# Fitting a nanobody to an Azospirillum doebereinerae cation transporter

The site on this cation transporter mixes leucine-rich helices with charged side chains and proline-containing loops. A binder must cover the nonpolar surface without crowding it or leaving buried polar groups unpaired. All structures and binding effects here are predictions from evaluating modelled interfaces, not measurements.

Target sequence, possibly one domain of the protein: MTDPHPLLRFVSLLSIAHHIPGRIRLKLAAKDTDLADAIAQAKRFGRLVTEAPGIRSVNVNLLARSCVVEYDADRIPPAAWGDLLAGTPSDAAERLLRALTPPAGAA

Starting nanobody: EVQLVESGGGQVETGGSLRLSCQASGSVDSILFMAWFRQRPGKEREFVATINIYTGSATYGSSVKGRFTISRDNAKSTVYLQMNSLKPEDTAVYYCYALSILGSSWGQGTQVTVSS

Structure prediction before any mutation:
Amino acid sequence: MTDPHPLLRFVSLLSIAHHIPGRIRLKLAAKDTDLADAIAQAKRFGRLVTEAPGIRSVNVNLLARSCVVEYDADRIPPAAWGDLLAGTPSDAAERLLRALTPPAGAA
Amino acid sequence: EVQLVESGGGQVETGGSLRLSCQASGSVDSILFMAWFRQRPGKEREFVATINIYTGSATYGSSVKGRFTISRDNAKSTVYLQMNSLKPEDTAVYYCYALSILGSSWGQGTQVTVSS
């Protein structure tokens, strides 16, 4: 049986802890999961987000299981984050998801 | 790509129930959310319910909360919409939606008609 896409699994566990335009705190929902796996996925997510167009910085707090993402609100509409995490269809949420999950082999 | 096929629509009297199904095929491992939308006569398409495929967490539109229940069967790549206490205002074409890393996919829609 094919495992789900690891990044999608990680994104599905995120919630918005605090958000203002240009700065969002994302928190990982607590579950009884292997801590080493959670750290590995958080590091992969942080690197991918840091390289995405419109992202200015990512600051990970492993103890709090959260990260703060600073982004260009002119390039990433603030509503895209809530739309993506809630599953609301919007062009901005689709563009954000694709920016956070580039195709294999993309530079 | 992801393909979506809805079924279960039909006609029912006020106060009745229907259960809609939406089966996904293709790149189903790429799906993050599945959802139901509807388009009532003369209105724009509106959100009904969404479910996170990995967690099962569901969210509902205010007009259907308490009456409709979205659920999933990941083994069958299928989501359901259980519609109870139906009203004439629920008459609409119901569309299945999937958000995946490959983009958005929509079904063809299934008609639900609630008679007085």

Numbering runs sequentially along each chain, without an antibody scheme. Every substitution is in the nanobody, and each step is compared with the working design, the best so far.

## 1. I101F

I101F weakens the modelled interaction. In CDR3, I101 rests against target H5, L8 and T101. Phenylalanine offers more nonpolar surface, but the variant cannot be placed reliably, so contacts do not explain the loss. The starting design stays.

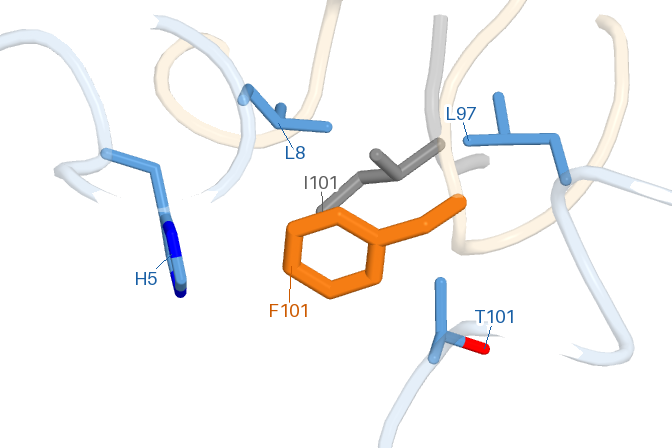
I101F near target H5, L8, L97 and T101, with the old side chain gray, the new one orange and target residues blue. These views use one predicted model apiece and draw its polar contacts as dashes; the text goes by what most predictions agree on, which may be fewer bonds.

## 2. T50W + N52Q

With T50W + N52Q, the modelled interaction gets weaker. In CDR2, T50 grazes target A86 and G87, while N52 brushes target S12. Both replacements are larger and may crowd the surface, though no dependable arrangement emerges to show it. Neither is kept.

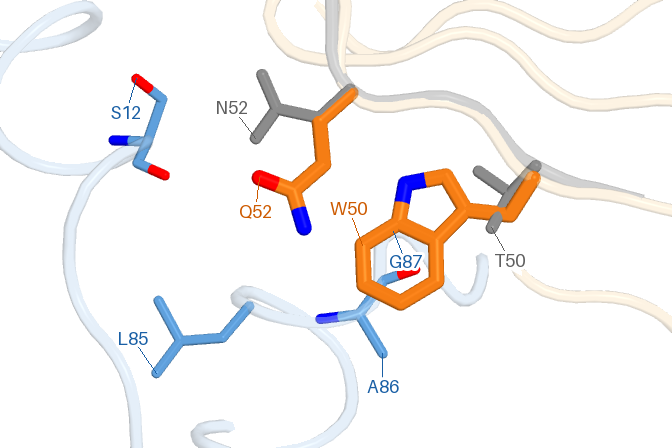
T50W + N52Q, laid onto the earlier design's pose, near target S12, L85, A86 and G87.

## 3. V28I + L32F

V28I + L32F strengthens the modelled interaction, and both CDR1 substitutions carry forward. Position 28 has no consistent target contact before or after. L32 only skims target L8, V11, S12 and L84, whereas F32 settles against them and reaches L97. Binder F33 also trades target A86 for P89. The ring plausibly fills this largely nonpolar patch better, although neither substitution is tested alone.

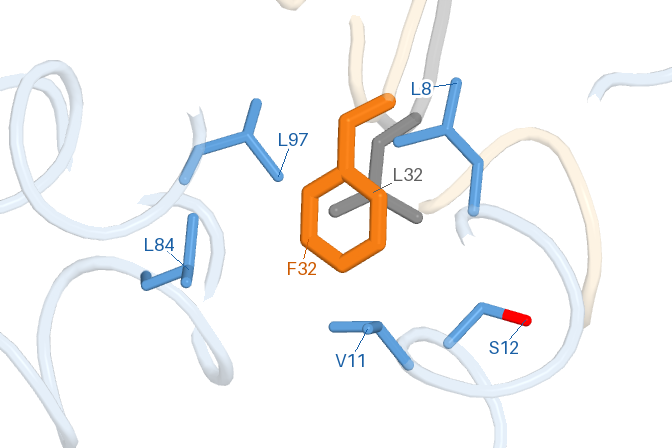
L32F near target L8, V11, S12, L84 and L97.

## 4. S30Y + I101F

The modelled interaction becomes much weaker with S30Y + I101F. Beforehand, S30 in CDR1 lightly touches target L8, and I101 lies against target L8 and L97. Two new rings may compete for room around that L8, but the variant's placement is too uncertain to tell. Both are dropped.

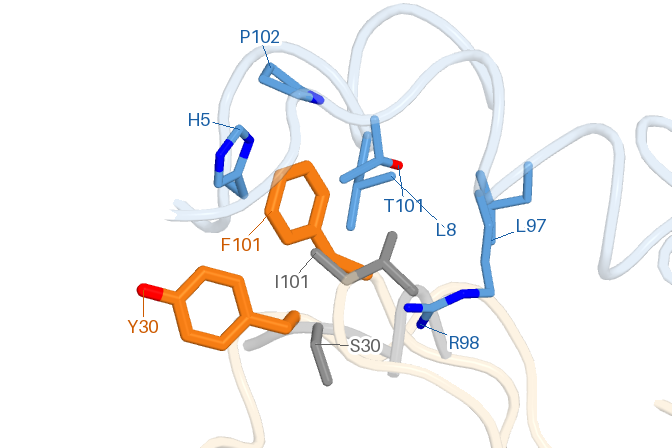
S30Y + I101F near target H5, L8, L97, R98, T101 and P102.

## 5. N52I

N52I makes the modelled interaction much stronger and joins the working design. Where N52 only brushes target S12, isoleucine also makes light contact with target L84, L85, A86 and G87. A nonpolar side chain probably suits these surroundings better than an amide that needs hydrogen-bond partners.

The effect spreads: binder I28 meets target M1, binder D29 forms a backbone-to-backbone hydrogen bond with target H5, and framework F47 meets target P89, though binder I101 leaves target L97. Part of the gain may therefore come from the whole nanobody seating differently.

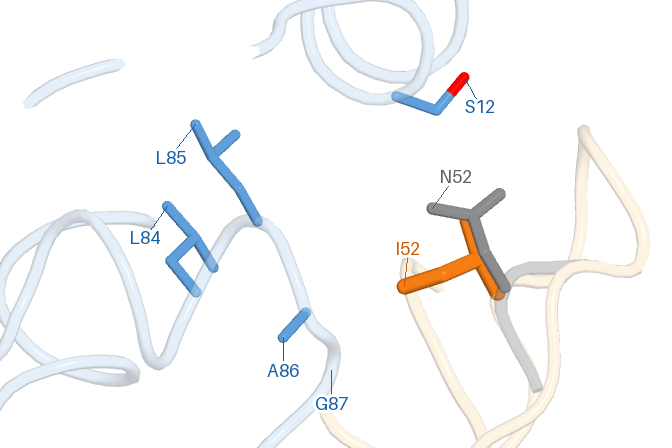
N52I near target S12, L84, L85, A86 and G87.

## 6. I28T

I28T leaves the modelled interaction about the same. Isoleucine's nonpolar contact with target M1 gives way to a hydrogen bond to that residue's backbone, which binder D29 and S77 now also bond to. The exchange appears roughly even, and I28 stays.

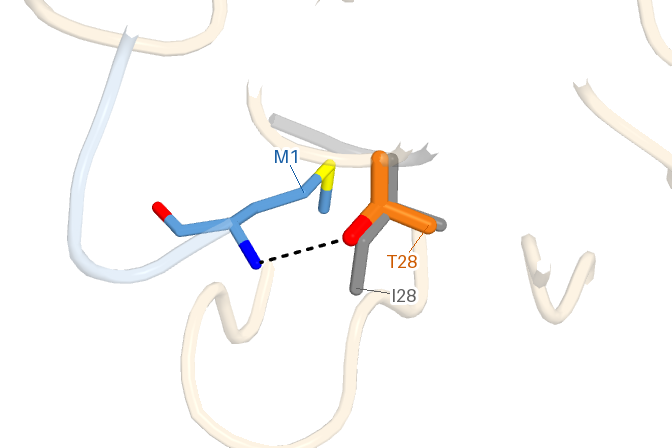
I28T beside target M1.

## 7. S30N + F32L

After S30N + F32L, the modelled interaction is essentially unchanged. N30 adds a glancing contact with target H5 to the one with L8. L32 holds target L8, V11 and L84 but loses S12, while binder I101 regains target L97. Leucine thus seems able to cover the nonpolar patch in this setting, so a ring may not be essential. The pair is not adopted.

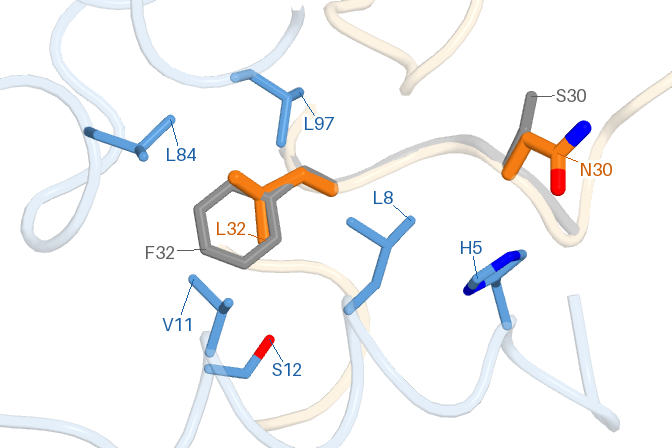
S30N + F32L near target H5, L8, V11, S12, L84 and L97.

## 8. T59V

A weaker modelled interaction follows T59V. This CDR2 position grazes target A86 with either side chain. Elsewhere, binder F32 gains target L97 and binder F47 loses target P89. Valine matches threonine's shape but lacks its hydroxyl, which may help position the nanobody, though the direct contact offers no explanation. T59 stays.

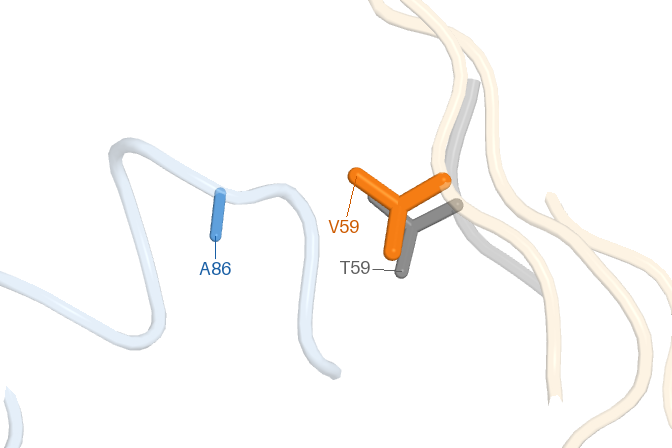
T59V beside target A86.

## 9. I101F + L102D

I101F + L102D yields a stronger modelled interaction, and both CDR3 substitutions are kept. I101 lies against target L8 and T101; F101 extends to H5, L97 and P102 as well. The backbone hydrogen bond to target R98 passes from binder position 102 to 101, and framework S77 bonds to the backbone of target M1.

D102 only brushes target R98, so its charge may help, but no salt bridge is seen. Since I101F fares badly in steps 1 and 4, the ring's fit probably depends on D102, the intervening substitutions, or both.

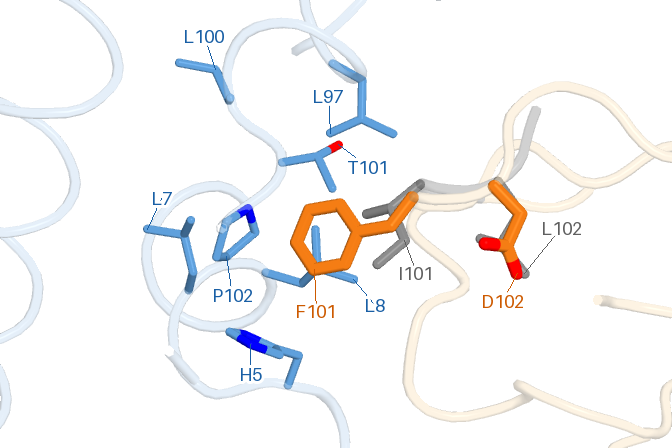
I101F + L102D near target H5, L7, L8, L97, L100, T101 and P102.

## 10. S100F + F101T

S100F + F101T weakens the modelled interaction. S100 skims target L97 and R98, and the larger F100 skims only L97. Threonine at binder position 101 keeps just target T101, giving up the ring's broad coverage and the backbone bond to R98. Binder F32 gains target L97, but CDR1 and framework contacts with target M1 and H5 are lost. The missing ring is a likely cause, and the working design stands.

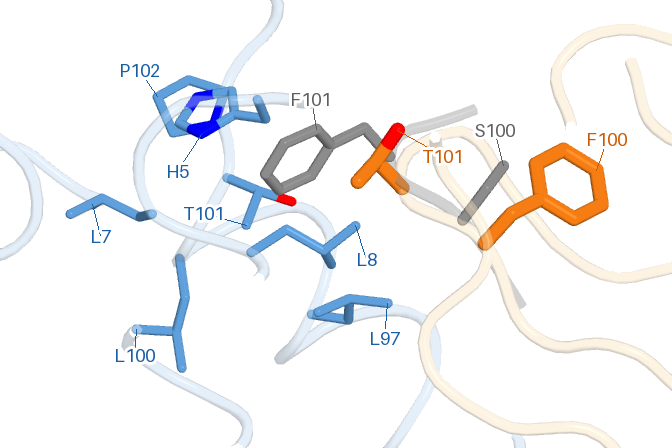
S100F + F101T near target H5, L7, L8, L97, L100, T101 and P102.

## 11. F33H + G103H

With F33H + G103H, the modelled interaction weakens sharply. F33 in CDR1 covers target G87, T88 and P89, while the more polar histidine keeps only G87. In CDR3, H103 still grazes target R98 but no longer E94. Binder S104 loses its hydrogen bonds to target E94, and binder T50 its packing against target G87, although binder F101 gains target L7. Either poorer coverage or lost glycine flexibility could be responsible. Neither substitution is kept.

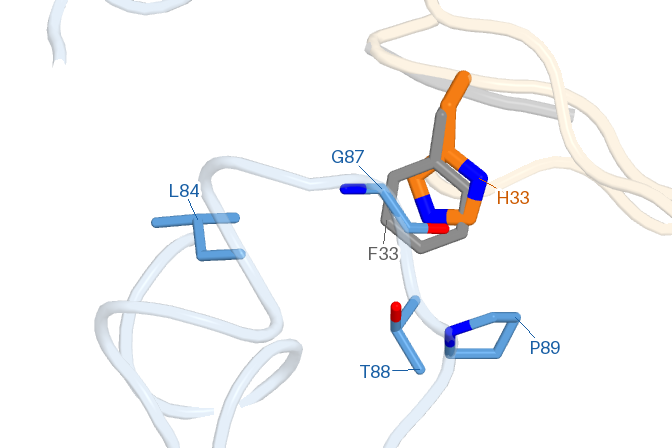
F33H near target L84, G87, T88 and P89.

## 12. I31V + A35H

I31V + A35H gives a far weaker modelled interaction and is discarded. In CDR1, I31 lightly touches target M1 and L8, and A35 grazes target P89. Histidine may be too large beside that proline, but the variant has no trustworthy placement to confirm this.

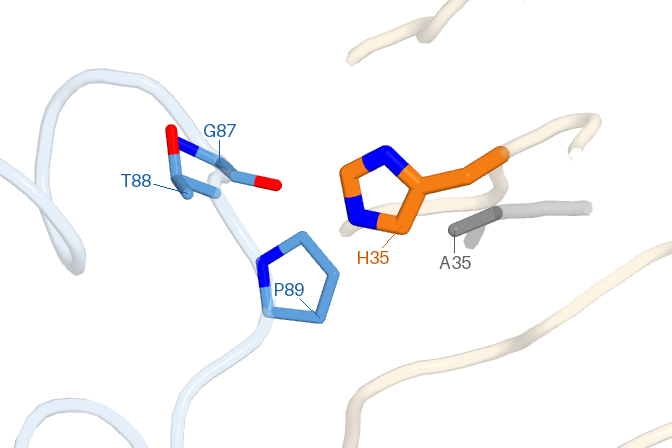
A35H near target G87, T88 and P89.

## 13. I52V + Y54D

The modelled interaction gets weaker with I52V + Y54D. V52 keeps isoleucine's light contacts with target S12, L85, A86 and G87. Y54, also in CDR2, spreads across target P4, R9, S12 and L13. Aspartate forms a salt bridge with R9 and a hydrogen bond to S12 but abandons P4 and L13. These polar bonds may not repay the lost ring surface and the cost of stripping water from a charge. I52 and Y54 remain.

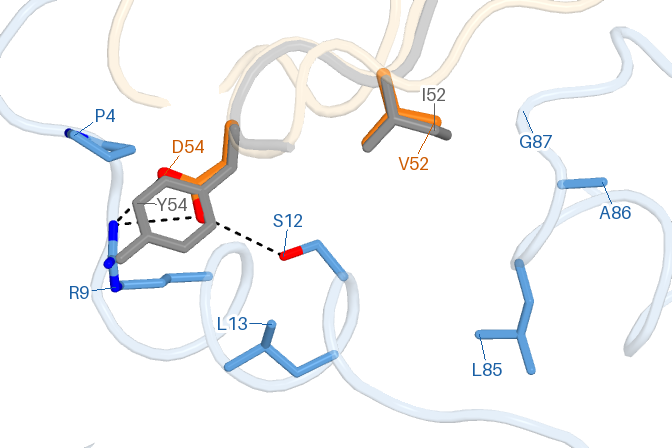
I52V + Y54D near target P4, R9, S12, L13, L85, A86 and G87.

## 14. T50Y + Y54T

T50Y + Y54T greatly weakens the modelled interaction. T50 sits against target G87 and hydrogen-bonds to its backbone, a close fit that tyrosine may disrupt. Threonine at position 54 probably cannot replace the ring's reach from target P4 to L13. With no reliable pose, the two effects remain conjecture. Both substitutions are dropped.

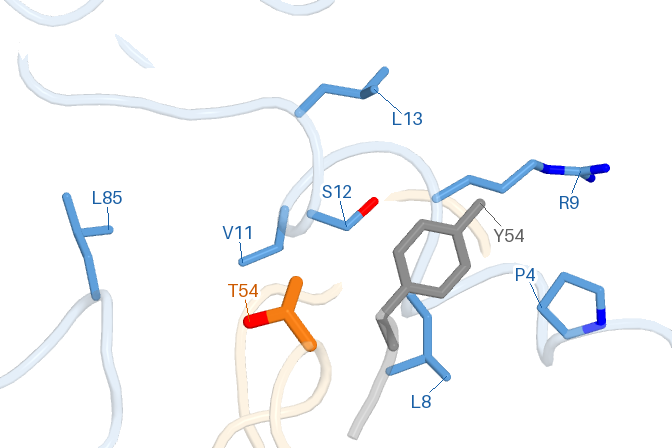
Y54T near target P4, L8, R9, V11, S12, L13 and L85.

## 15. A35L + I53L

A35L + I53L leaves the modelled interaction much weaker and is not retained. A35 grazes target P89, and I53 in CDR2 rests against target M1. Leucine adds bulk at the first position and moves the side-chain branch at the second. The variant's position is unresolved, but crowding at binder position 35 would also fit step 12.

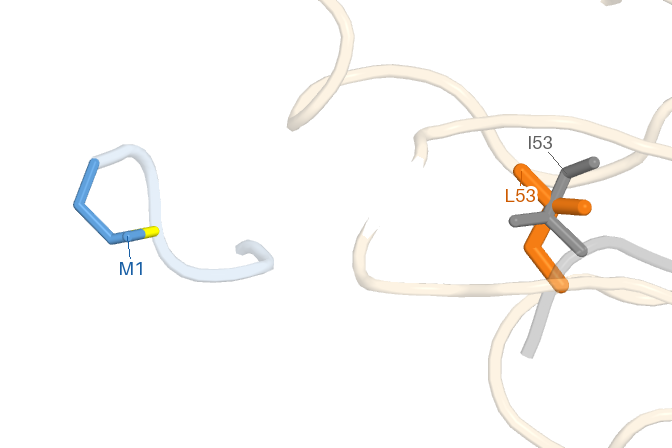
I53L beside target M1.

## 16. I28T

I28T, now on the updated working design, makes little difference to the modelled interaction. As in step 6, nonpolar contact with target M1 becomes a hydrogen bond to its backbone, suggesting that either chemistry serves here. I28 stays.

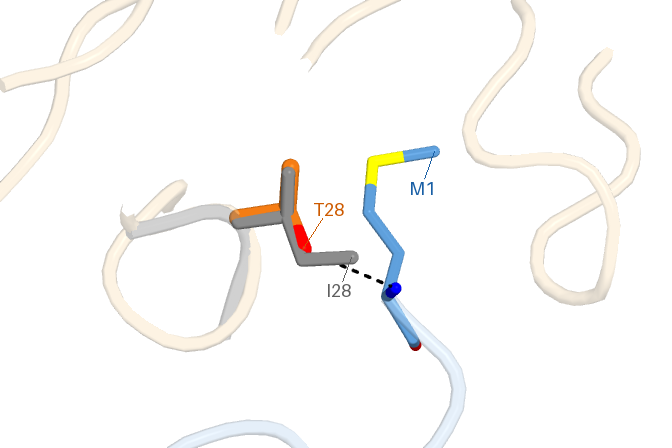
I28T next to target M1.

## What the predictions favor

The best design carries V28I + L32F + N52I + I101F + L102D. Its modelled interaction is much stronger than the starting design's, and its interface is predicted with confidence.

Final nanobody: EVQLVESGGGQVETGGSLRLSCQASGSIDSIFFMAWFRQRPGKEREFVATIIIYTGSATYGSSVKGRFTISRDNAKSTVYLQMNSLKPEDTAVYYCYALSFDGSSWGQGTQVTVSS

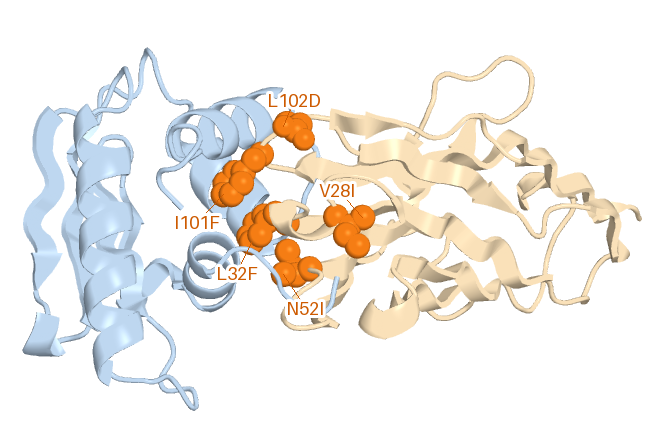
The final complex, with the target pale blue, the nanobody pale orange and side chains that differ from the start as orange spheres.

The predictions favor broad nonpolar coverage of the target's helices: phenylalanine or leucine at binder position 32 against L8, V11 and L84, tyrosine at 54 across P4, R9 and L13, and phenylalanine at 101 between L8 and L97. That last ring is favored only in the later design, alongside D102. The clearest single gain is isoleucine at binder position 52, near target L85 and A86.

Binder F33, F37, F47 and Y97 gather around target P89. Small polar residues supply hydrogen bonds, binder T50 to the target G87 backbone and binder S104 to target E94. Binder position 28 accepts isoleucine or threonine beside target M1.

The predictions disfavor removing the hydroxyl at binder position 59. On evidence from paired substitutions only, they also argue against added bulk at binder positions 35, 50 and 103, and against exchanging the rings at 33, 54 and 101 for smaller, more polar side chains, even when a salt bridge results.